# Side-chain requirements of a nanobody designed against a polysaccharide deacetylase

The nanobody covers a surface of loops and helices on a polysaccharide deacetylase from Actinomycetota, where tryptophans and small aliphatic residues lie among charged and polar side chains. All structures and binding effects described here are inferred by computation, not observed experimentally.

Target sequence: MTWLDPVRAALDAAADPCPVFFRDDDAGWADDRLFALLDVFDRYAVAVDVAVIPAELHPGLVTALRARLTDCVRVHQHGYAHLNHESSGRKHEFGRSRDARAQARDVAAGGARMRDAFDERCDPVFTPPWNRCTADTADVLLVEGFRVLSRDSTAPPVQRPGLTEVPVTVDWFGRQHGQRWTRAELAARIAAAVAAPEPVGLMLHHAVTDEHELAAIEQVVALLARHPAVRRASILELAG

Starting nanobody: EVQLVESGGGLVQAGGSLRLSCVASGITVEDNFMAWYRQPPGNERDWVATIFYEYLDYADSVKGRFTVSRDNAKNTLYLQMNSLEPEDTATYYCWDKNNGIWGQGTLVTVSS

Computed backbone of the complex, before any changes:
């Protein structure tokens, strides 16, 4: 009996393979916690998509991440500096307050840093900070050679030919009325995502993952690594 | 617009304590990567402490003596400084990494 019993029950009931991916955001912050998280994924041979803040790359982080890319880690671009440019409302790095030219400079500058660090081992996937961007952003991404946009499932689609959207569907650190979900509430949300027709995308944030949260994540990773209904995939694999 | 206003600095004897405040407007401090820095007289700004949700980190020179915290209801970041030493003398700054904004600073002078 574990807090994940609802998830196991939903997987047991699945008629078709359930595609599942993990996206961890904000690599470049809290490096020690990043590598503690990656050790879990490596232990179970489960891939994780790591959204990397290009402006936060430094040689130590680059070296350590490069060493992981063959086992469990795929990397892609997470904005540029994770810097909010909006004076009010929902935070955006790539929002309406900056025109396409300003956004293109940051996307391109970030892309150059990612290529310098990871060469061809950086997926053509983009995750905008705060899971929001504009139609201008999508057009910039196409020009810059991205194939996949990964935000969350609450973001309205941008619908651009050549740019596939693969959203996360469960925020591990989601809140209801200012309170983080309990284990039971989180399990219920994962189970509901399993029962839905869309791929299950779990959004993680290593920077806020203490040892208790890491142990809980490990339980989910262990369950998903061994359950026959699960089809583990990267964001790029799910995009086709 | 984002604004950060530090307060609570002053003159204190070695061994004493101070609590600095950083009141924010235009952001919600709970959601932002926030930090304290200090600039000793004639020196560069040095990182002191970071808070981002439940993630806390401290410079080695202040571990065990300083505690960063926040009050979400007051949208305020705190730095509790205990066992102060003359080398803690500096102007202390609040920083919002997500918006690239510094406060104006508050001076702390620790006398021997």
């Amino acid at each position: 009996m574990t807090w994940l019993d609802p998830v196991r029950a939903a997987l047991d009931a699945a008629a078709d393979p359930c595609p599942v991916f993990f996206r961890d955001d904000d690599a470049g912050w809290a490096d020690d916690r990043l590598f503690a998280l990656l050790d879990v994924f490596d232990r179970y041979a489960v891939a994780v998509d790591v959204a990397v803040i290009p402006a936060e790359l430094h040689p130590g982080l680059v070296t350590a991440l490069r060493a992981r890319l063959t086992d469990c880690v795929r990397v892609h671009q997470h904005g540029y500096a994770h810097l909010n440019h909006e004076s009010s409302g929902r935070k955006h790095e790539f929002g309406r307050s900056r025109d396409a030219r300003a956004q293109a400079r940051d996307v391109a500058a970030g892309g150059a840093r990612m290529r310098d660090a990871f060469d061809e081992r950086c997926d053509p996937v983009f995750t905008p900070p705060w899971n929001r961007c504009t139609a201008d952003t999508a057009d910039v991404l196409l020009v810059e050679g991205f194939r996949v946009l990964s935000r969350d499932s609450t973001a309205p689609p941008v619908q651009r030919p050549g740019l596939t959207e693969v959203p996360v569907t469960v925020d591990w650190f989601g809140r209801q009325h200012g309170q983080r979900w309990t284990r039971a509430e989180l399990a219920a949300r994962i189970a509901a995502a399993v029962a839905a027709p869309e791929p299950v995308g779990l959004m993680l944030h290593h920077a806020v993952t203490d040892e208790h949260e890491l142990a809980a994540i490990e339980q989910v990773v262990a369950l998903l690594a061994r359950h026959p209904a699960v089809r583990r995939a990267s964001i790029l694999e799910l995009a086709g | 617009e984002v604004q950060l206003v530090e307060s609570g600095g002053g003159l204190v004897q070695a061994g004493g304590s101070l609590r600095l405040s950083c009141v924010a407007s235009g952001i919600t401090v709970e959601d932002n990567f926030m930090a304290w820095y200090r600039q000793p007289p004639g020196n560069e700004r040095d990182w002191v402490a970071t808070i981002f949700y439940e993630y806390l980190d401290y410079a080695d020179s202040v571990k065990g003596r300083f505690t960063v915290s926040r009050d979400n209801a007051k949208n305020t970041l705190y730095l509790q400084m205990n066992s102060l030493e003359p080398e803690d003398t500096a102007t202390y700054y609040c920083w919002d990494k997500n918006n690239g904004i510094w406060g104006q600073g508050t001076l702390v002078t620790v006398s021997s």

Residues are numbered sequentially along each chain, without an antibody numbering scheme. Each variant is built on and compared with the parent, the best design up to that point.

## 1. F33S

Phe33, in the binder's first complementarity-determining region (CDR1), rests against target Trp29. Its substitution by serine is predicted to be deleterious, and the parent is kept. The variant cannot be placed reliably on the target, possibly because serine offers the indole ring so little surface.

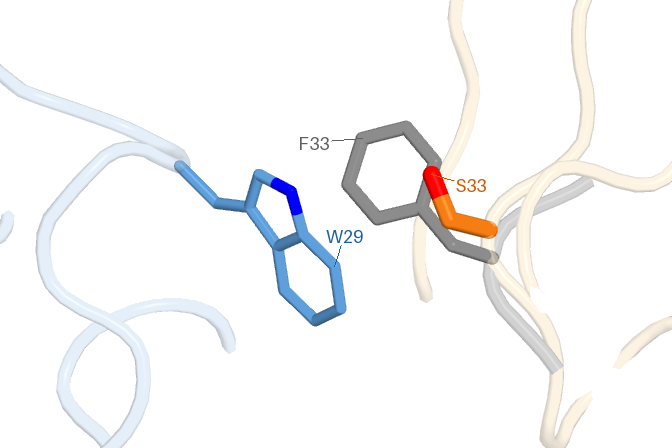
F33S beside target Trp29, with the old side chain in gray, the new one in orange and the target in blue. These views use one predicted model apiece and draw its polar contacts as dashes; the text counts only contacts that most of the models share.

## 2. F33V

Valine now replaces the same ring against target Trp29. This variant underperforms in silico and is discarded. No dependable binding mode emerges, and together with the serine result this suggests that the position needs a broad aromatic face as well as hydrophobicity.

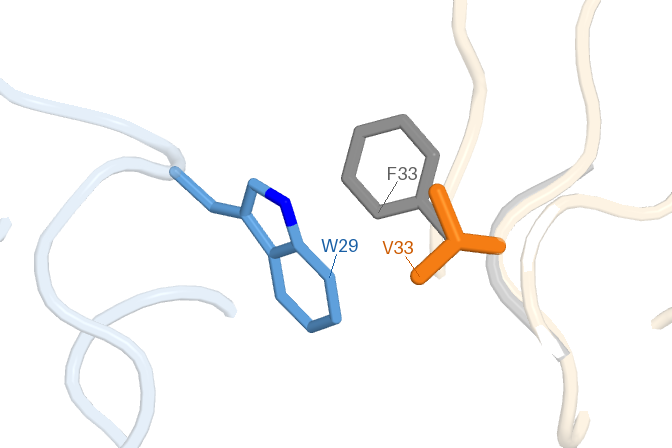
F33V beside target Trp29.

## 3. N98V+N99H

In CDR3, Asn98 touches target Trp130 and shares a backbone hydrogen bond with target Asn84, to which binder Asn99 also hydrogen-bonds. Substituting valine and histidine is predicted to destabilize the complex, so both asparagines stay. The resulting geometry is uncertain, and neither substitution can be blamed individually.

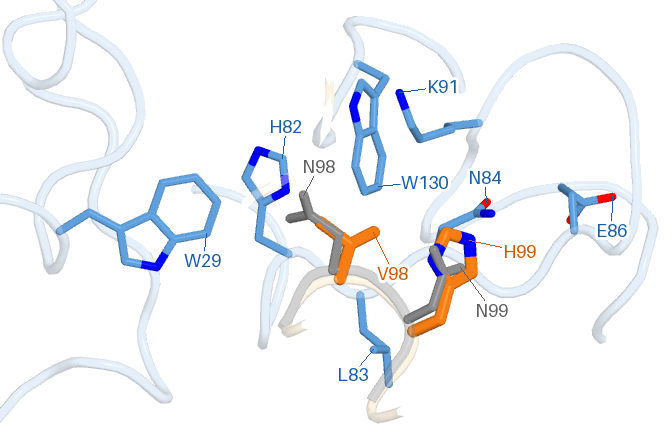
N98V+N99H laid onto the parent's pose, near target Asn84, Lys91 and Trp130.

## 4. E54M

Methionine replaces CDR2 residue Glu54, which forms a salt bridge with target Arg180. Predicted affinity decreases, and the parent stands. The variant's orientation is unresolved, but methionine plausibly gives up a polar interaction without supplying another.

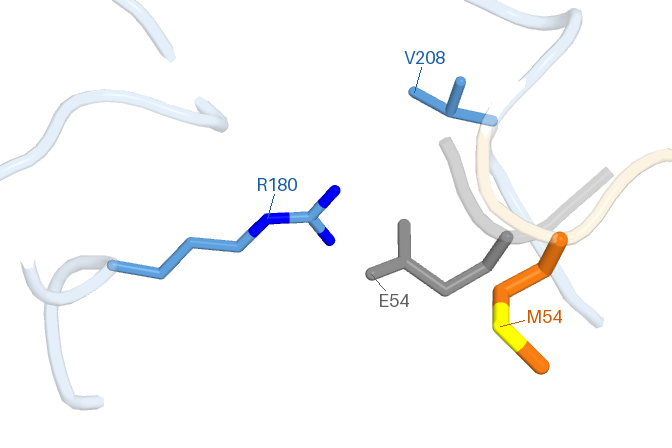
E54M with target Arg180 and Val208.

## 5. N98F

Phenylalanine takes the place of Asn98, which contacts target Trp130 and the backbone of target Asn84. The substitution is predicted to be beneficial, and this variant becomes the parent.

Phe98 keeps the backbone hydrogen bond and lies against target Trp29, His82, Lys91 and Trp130. Its ring probably fills an aromatic-lined site that asparagine only partly occupies. That packing appears to outweigh losses in CDR1, where Glu30 no longer pairs with target Arg175 and Asn32 loses its hydrogen bond to target Lys91.

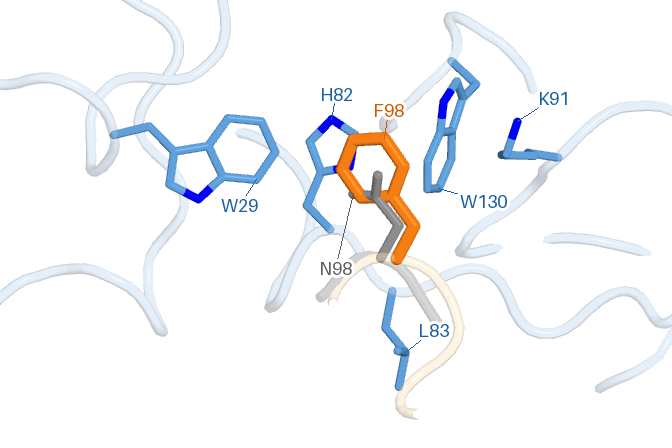
N98F among target Trp29, His82, Leu83, Lys91 and Trp130.

## 6. Y55T

Tyr55 of CDR2 leans on target Ala30 and Arg33. With threonine in its place, predicted affinity decreases, so tyrosine is retained. Thr55 instead touches target Val208 and hydrogen-bonds to its backbone. The new bond apparently does not compensate for the packing of the larger ring.

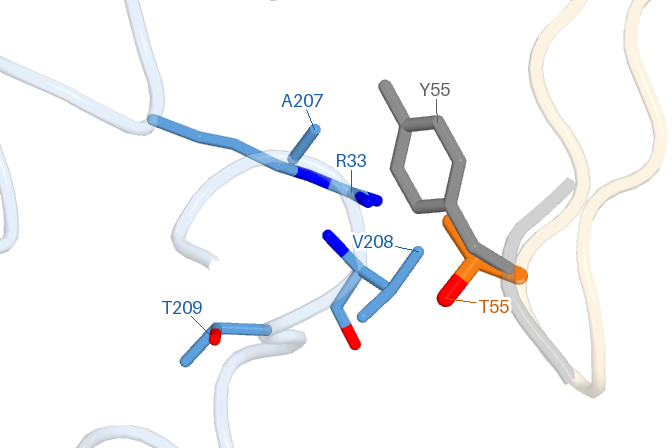
Y55T near target Arg33 and Val208, with the parent laid onto the variant's pose.

## 7. N99Y

Tyrosine replaces binder Asn99, a hydrogen-bond partner of target Asn84. The variant outperforms the parent in silico and succeeds it. Tyr99 lacks that hydrogen bond but packs against target Asn84 and Lys91. A flat ring can cover an amide or the methylene chain of a lysine, which may account for the gain.

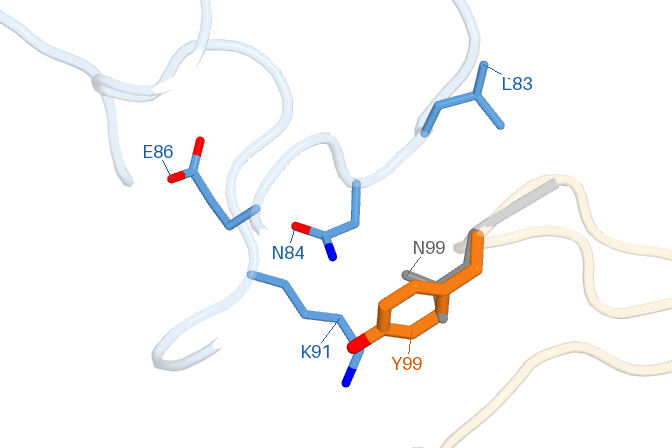
N99Y with target Leu83, Asn84, Glu86 and Lys91.

## 8. F98N

With Tyr99 present, asparagine returns to position 98, removing the ring that contacts target Trp29, His82, Lys91 and Trp130. The reversion is predicted to be strongly deleterious and is not adopted.

Asn98 holds the backbone bond to target Asn84, but its packing shrinks to Trp130, while binder Asn32 regains its hydrogen bond to target Lys91. Since both residues make the backbone bond, phenylalanine's advantage most likely comes from its side chain.

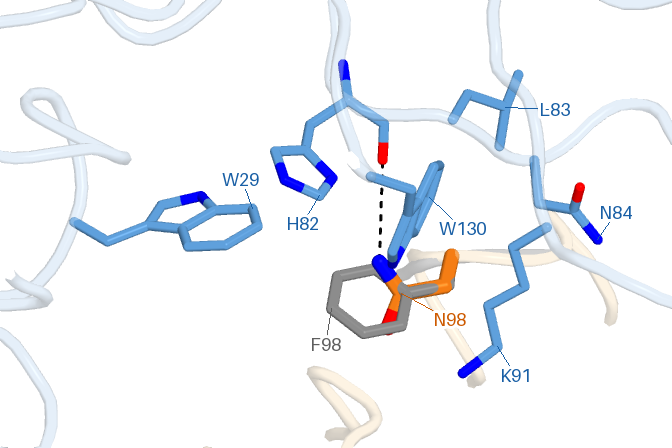
F98N among target Trp29, His82, Asn84, Lys91 and Trp130.

## 9. D31E+Y99F

Asp31 in CDR1 only grazes target Lys91, whereas Tyr99 lies against both that lysine and target Asn84. Changing them to glutamate and phenylalanine is predicted to destabilize the complex, leaving the parent in place. Glu31 remains peripheral and Phe99 has the same partners as tyrosine, so the contacts do not explain the result. Either the longer acid or the missing hydroxyl could contribute.

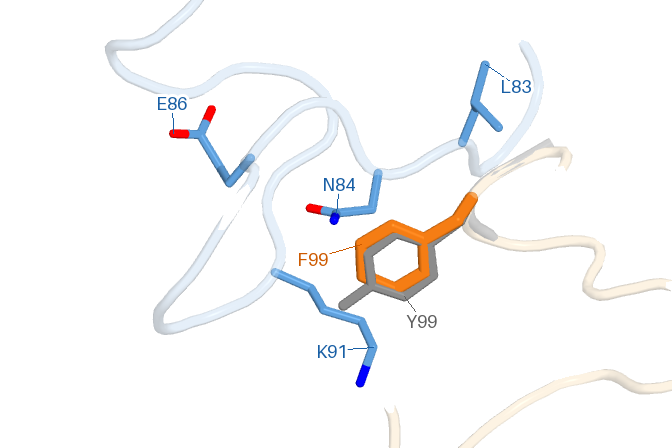
Y99F with target Leu83, Asn84, Glu86 and Lys91.

## 10. F98I+Y99V

Isoleucine and valine replace the adjacent CDR3 rings, which together cover target Trp29, His82, Asn84, Lys91 and Trp130. Predicted affinity decreases sharply, and both rings are kept. No well-defined complex is obtained. Shorter, β-branched side chains may be unable to span this surface, although their separate effects are unknown.

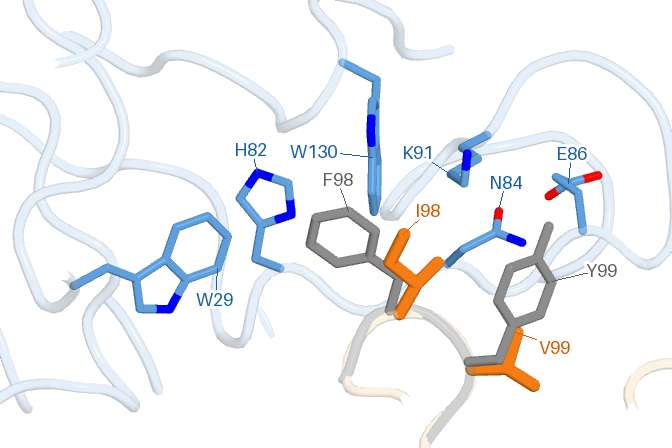
F98I+Y99V laid onto the parent's pose, near target Trp29, His82, Asn84, Lys91 and Trp130.

## 11. L56I+F98N

Isoleucine replaces CDR2 residue Leu56, which has no persistent target contact, and asparagine replaces Phe98 beside target Trp29, His82, Lys91 and Trp130. The variant underperforms by a wide margin in silico and is set aside.

Ile56 likewise finds no steady partner, and Asn98 retains only the Trp130 contact and the backbone bond to target Asn84. Elsewhere, binder Asn32 hydrogen-bonds to target Lys91, and binder Lys97 gains packing against target Glu56. F98N alone produces a large loss in variant 8, so it is probably sufficient to explain this one.

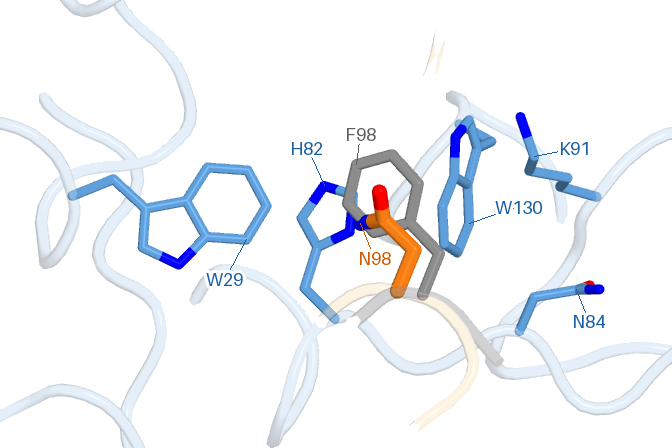
F98N with target Trp29, His82, Asn84, Lys91 and Trp130.

## 12. E54T

Threonine replaces binder Glu54, the salt-bridge partner of target Arg180. The substitution is predicted to stabilize the complex and is carried forward. Thr54 engages a different arginine, target Arg33, through hydrogen bonding that includes the binder's backbone. The salt bridge is thus dispensable in the model, and the contrast with methionine suggests that a short polar residue can compensate for it where a long nonpolar one cannot.

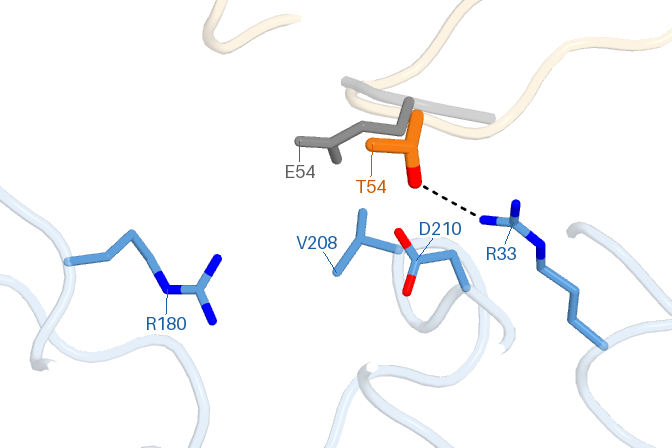
E54T with target Arg33, Arg180, Val208 and Asp210.

## 13. F52E

Phe52 of CDR2 sits on a nonpolar patch formed by target Trp29, Ala207 and Val208. Glutamate here is predicted to be highly deleterious, and phenylalanine remains. The variant has no trustworthy placement, but it likely both loses ring packing and presents a charge to a surface unable to solvate it.

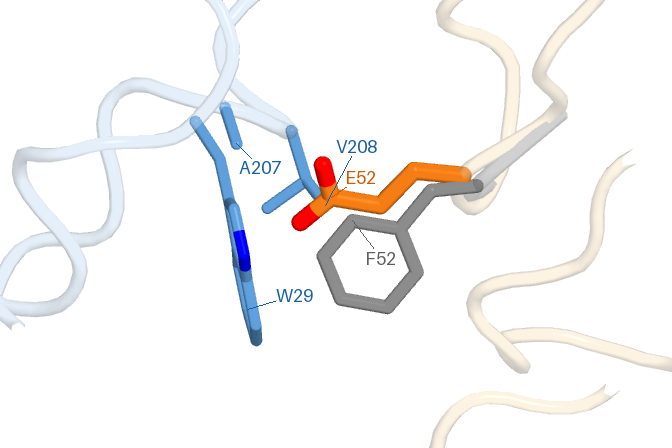
F52E laid onto the parent's pose, beside target Trp29, Ala207 and Val208.

## 14. N32D+F33Y

Aspartate replaces binder Asn32, now only in marginal contact with target Lys91, and tyrosine replaces Phe33 against target Trp29. Predicted affinity increases, and both substitutions are adopted. Asp32 makes no lasting contact, while Tyr33 preserves the packing on Trp29, consistent with an aromatic preference there. These contacts leave the gain unexplained, and it cannot be assigned to either substitution alone.

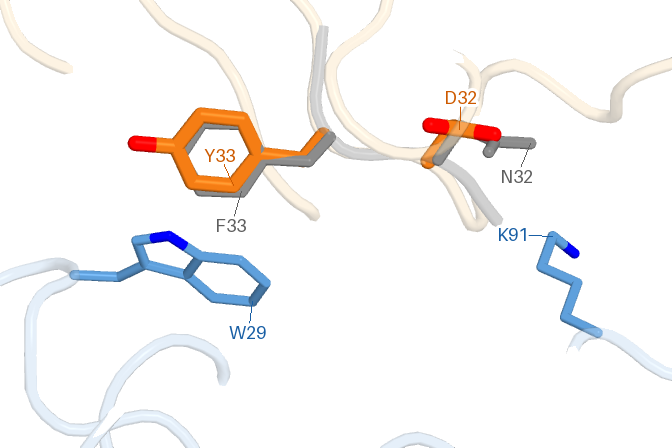
N32D+F33Y with target Trp29 and Lys91.

## The resulting design

Variant 14 is the best of the series. It carries N32D+F33Y+E54T+N98F+N99Y, far outperforms the starting nanobody in silico, and has a confidently modelled interface.

Final nanobody: EVQLVESGGGLVQAGGSLRLSCVASGITVEDDYMAWYRQPPGNERDWVATIFYTYLDYADSVKGRFTVSRDNAKNTLYLQMNSLEPEDTATYYCWDKFYGIWGQGTLVTVSS

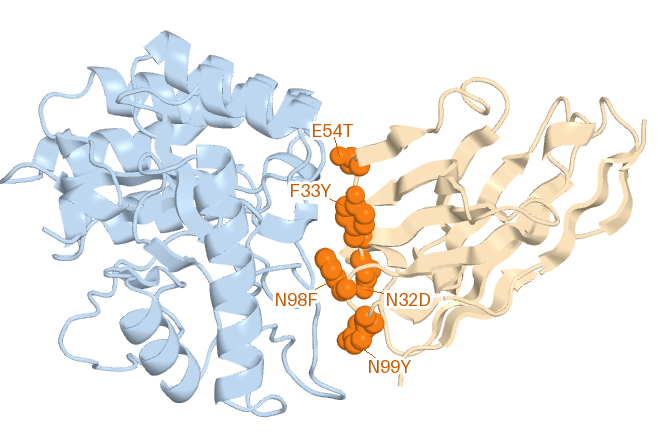
The final complex, with the target in pale blue, the binder in pale orange and side chains that differ from the start as orange spheres.

## What the target wants from a binder

The predictions favor aromatic packing around target Trp29, which all three CDRs reach. Binder position 98 is best served by phenylalanine, which also meets target His82, Lys91 and Trp130 while its backbone bonds to Asn84. Phenylalanine likewise suits position 52, over target Trp29, Ala207 and Val208. Position 33 accommodates phenylalanine or tyrosine, and tyrosine is favored at 55 and 99.

At position 54, the preferred residue is threonine, hydrogen-bonded to target Arg33. Binder Tyr53 rests on target Val208, and binder Lys97 touches target Trp29 and pairs with Glu56, although neither binder position is varied here.

The predictions disfavor smaller side chains in place of the interface rings, a negative charge at 52 and methionine at 54. At positions 55, 98 and 99, they favor keeping a ring even when a smaller residue allows an additional hydrogen bond at the interface.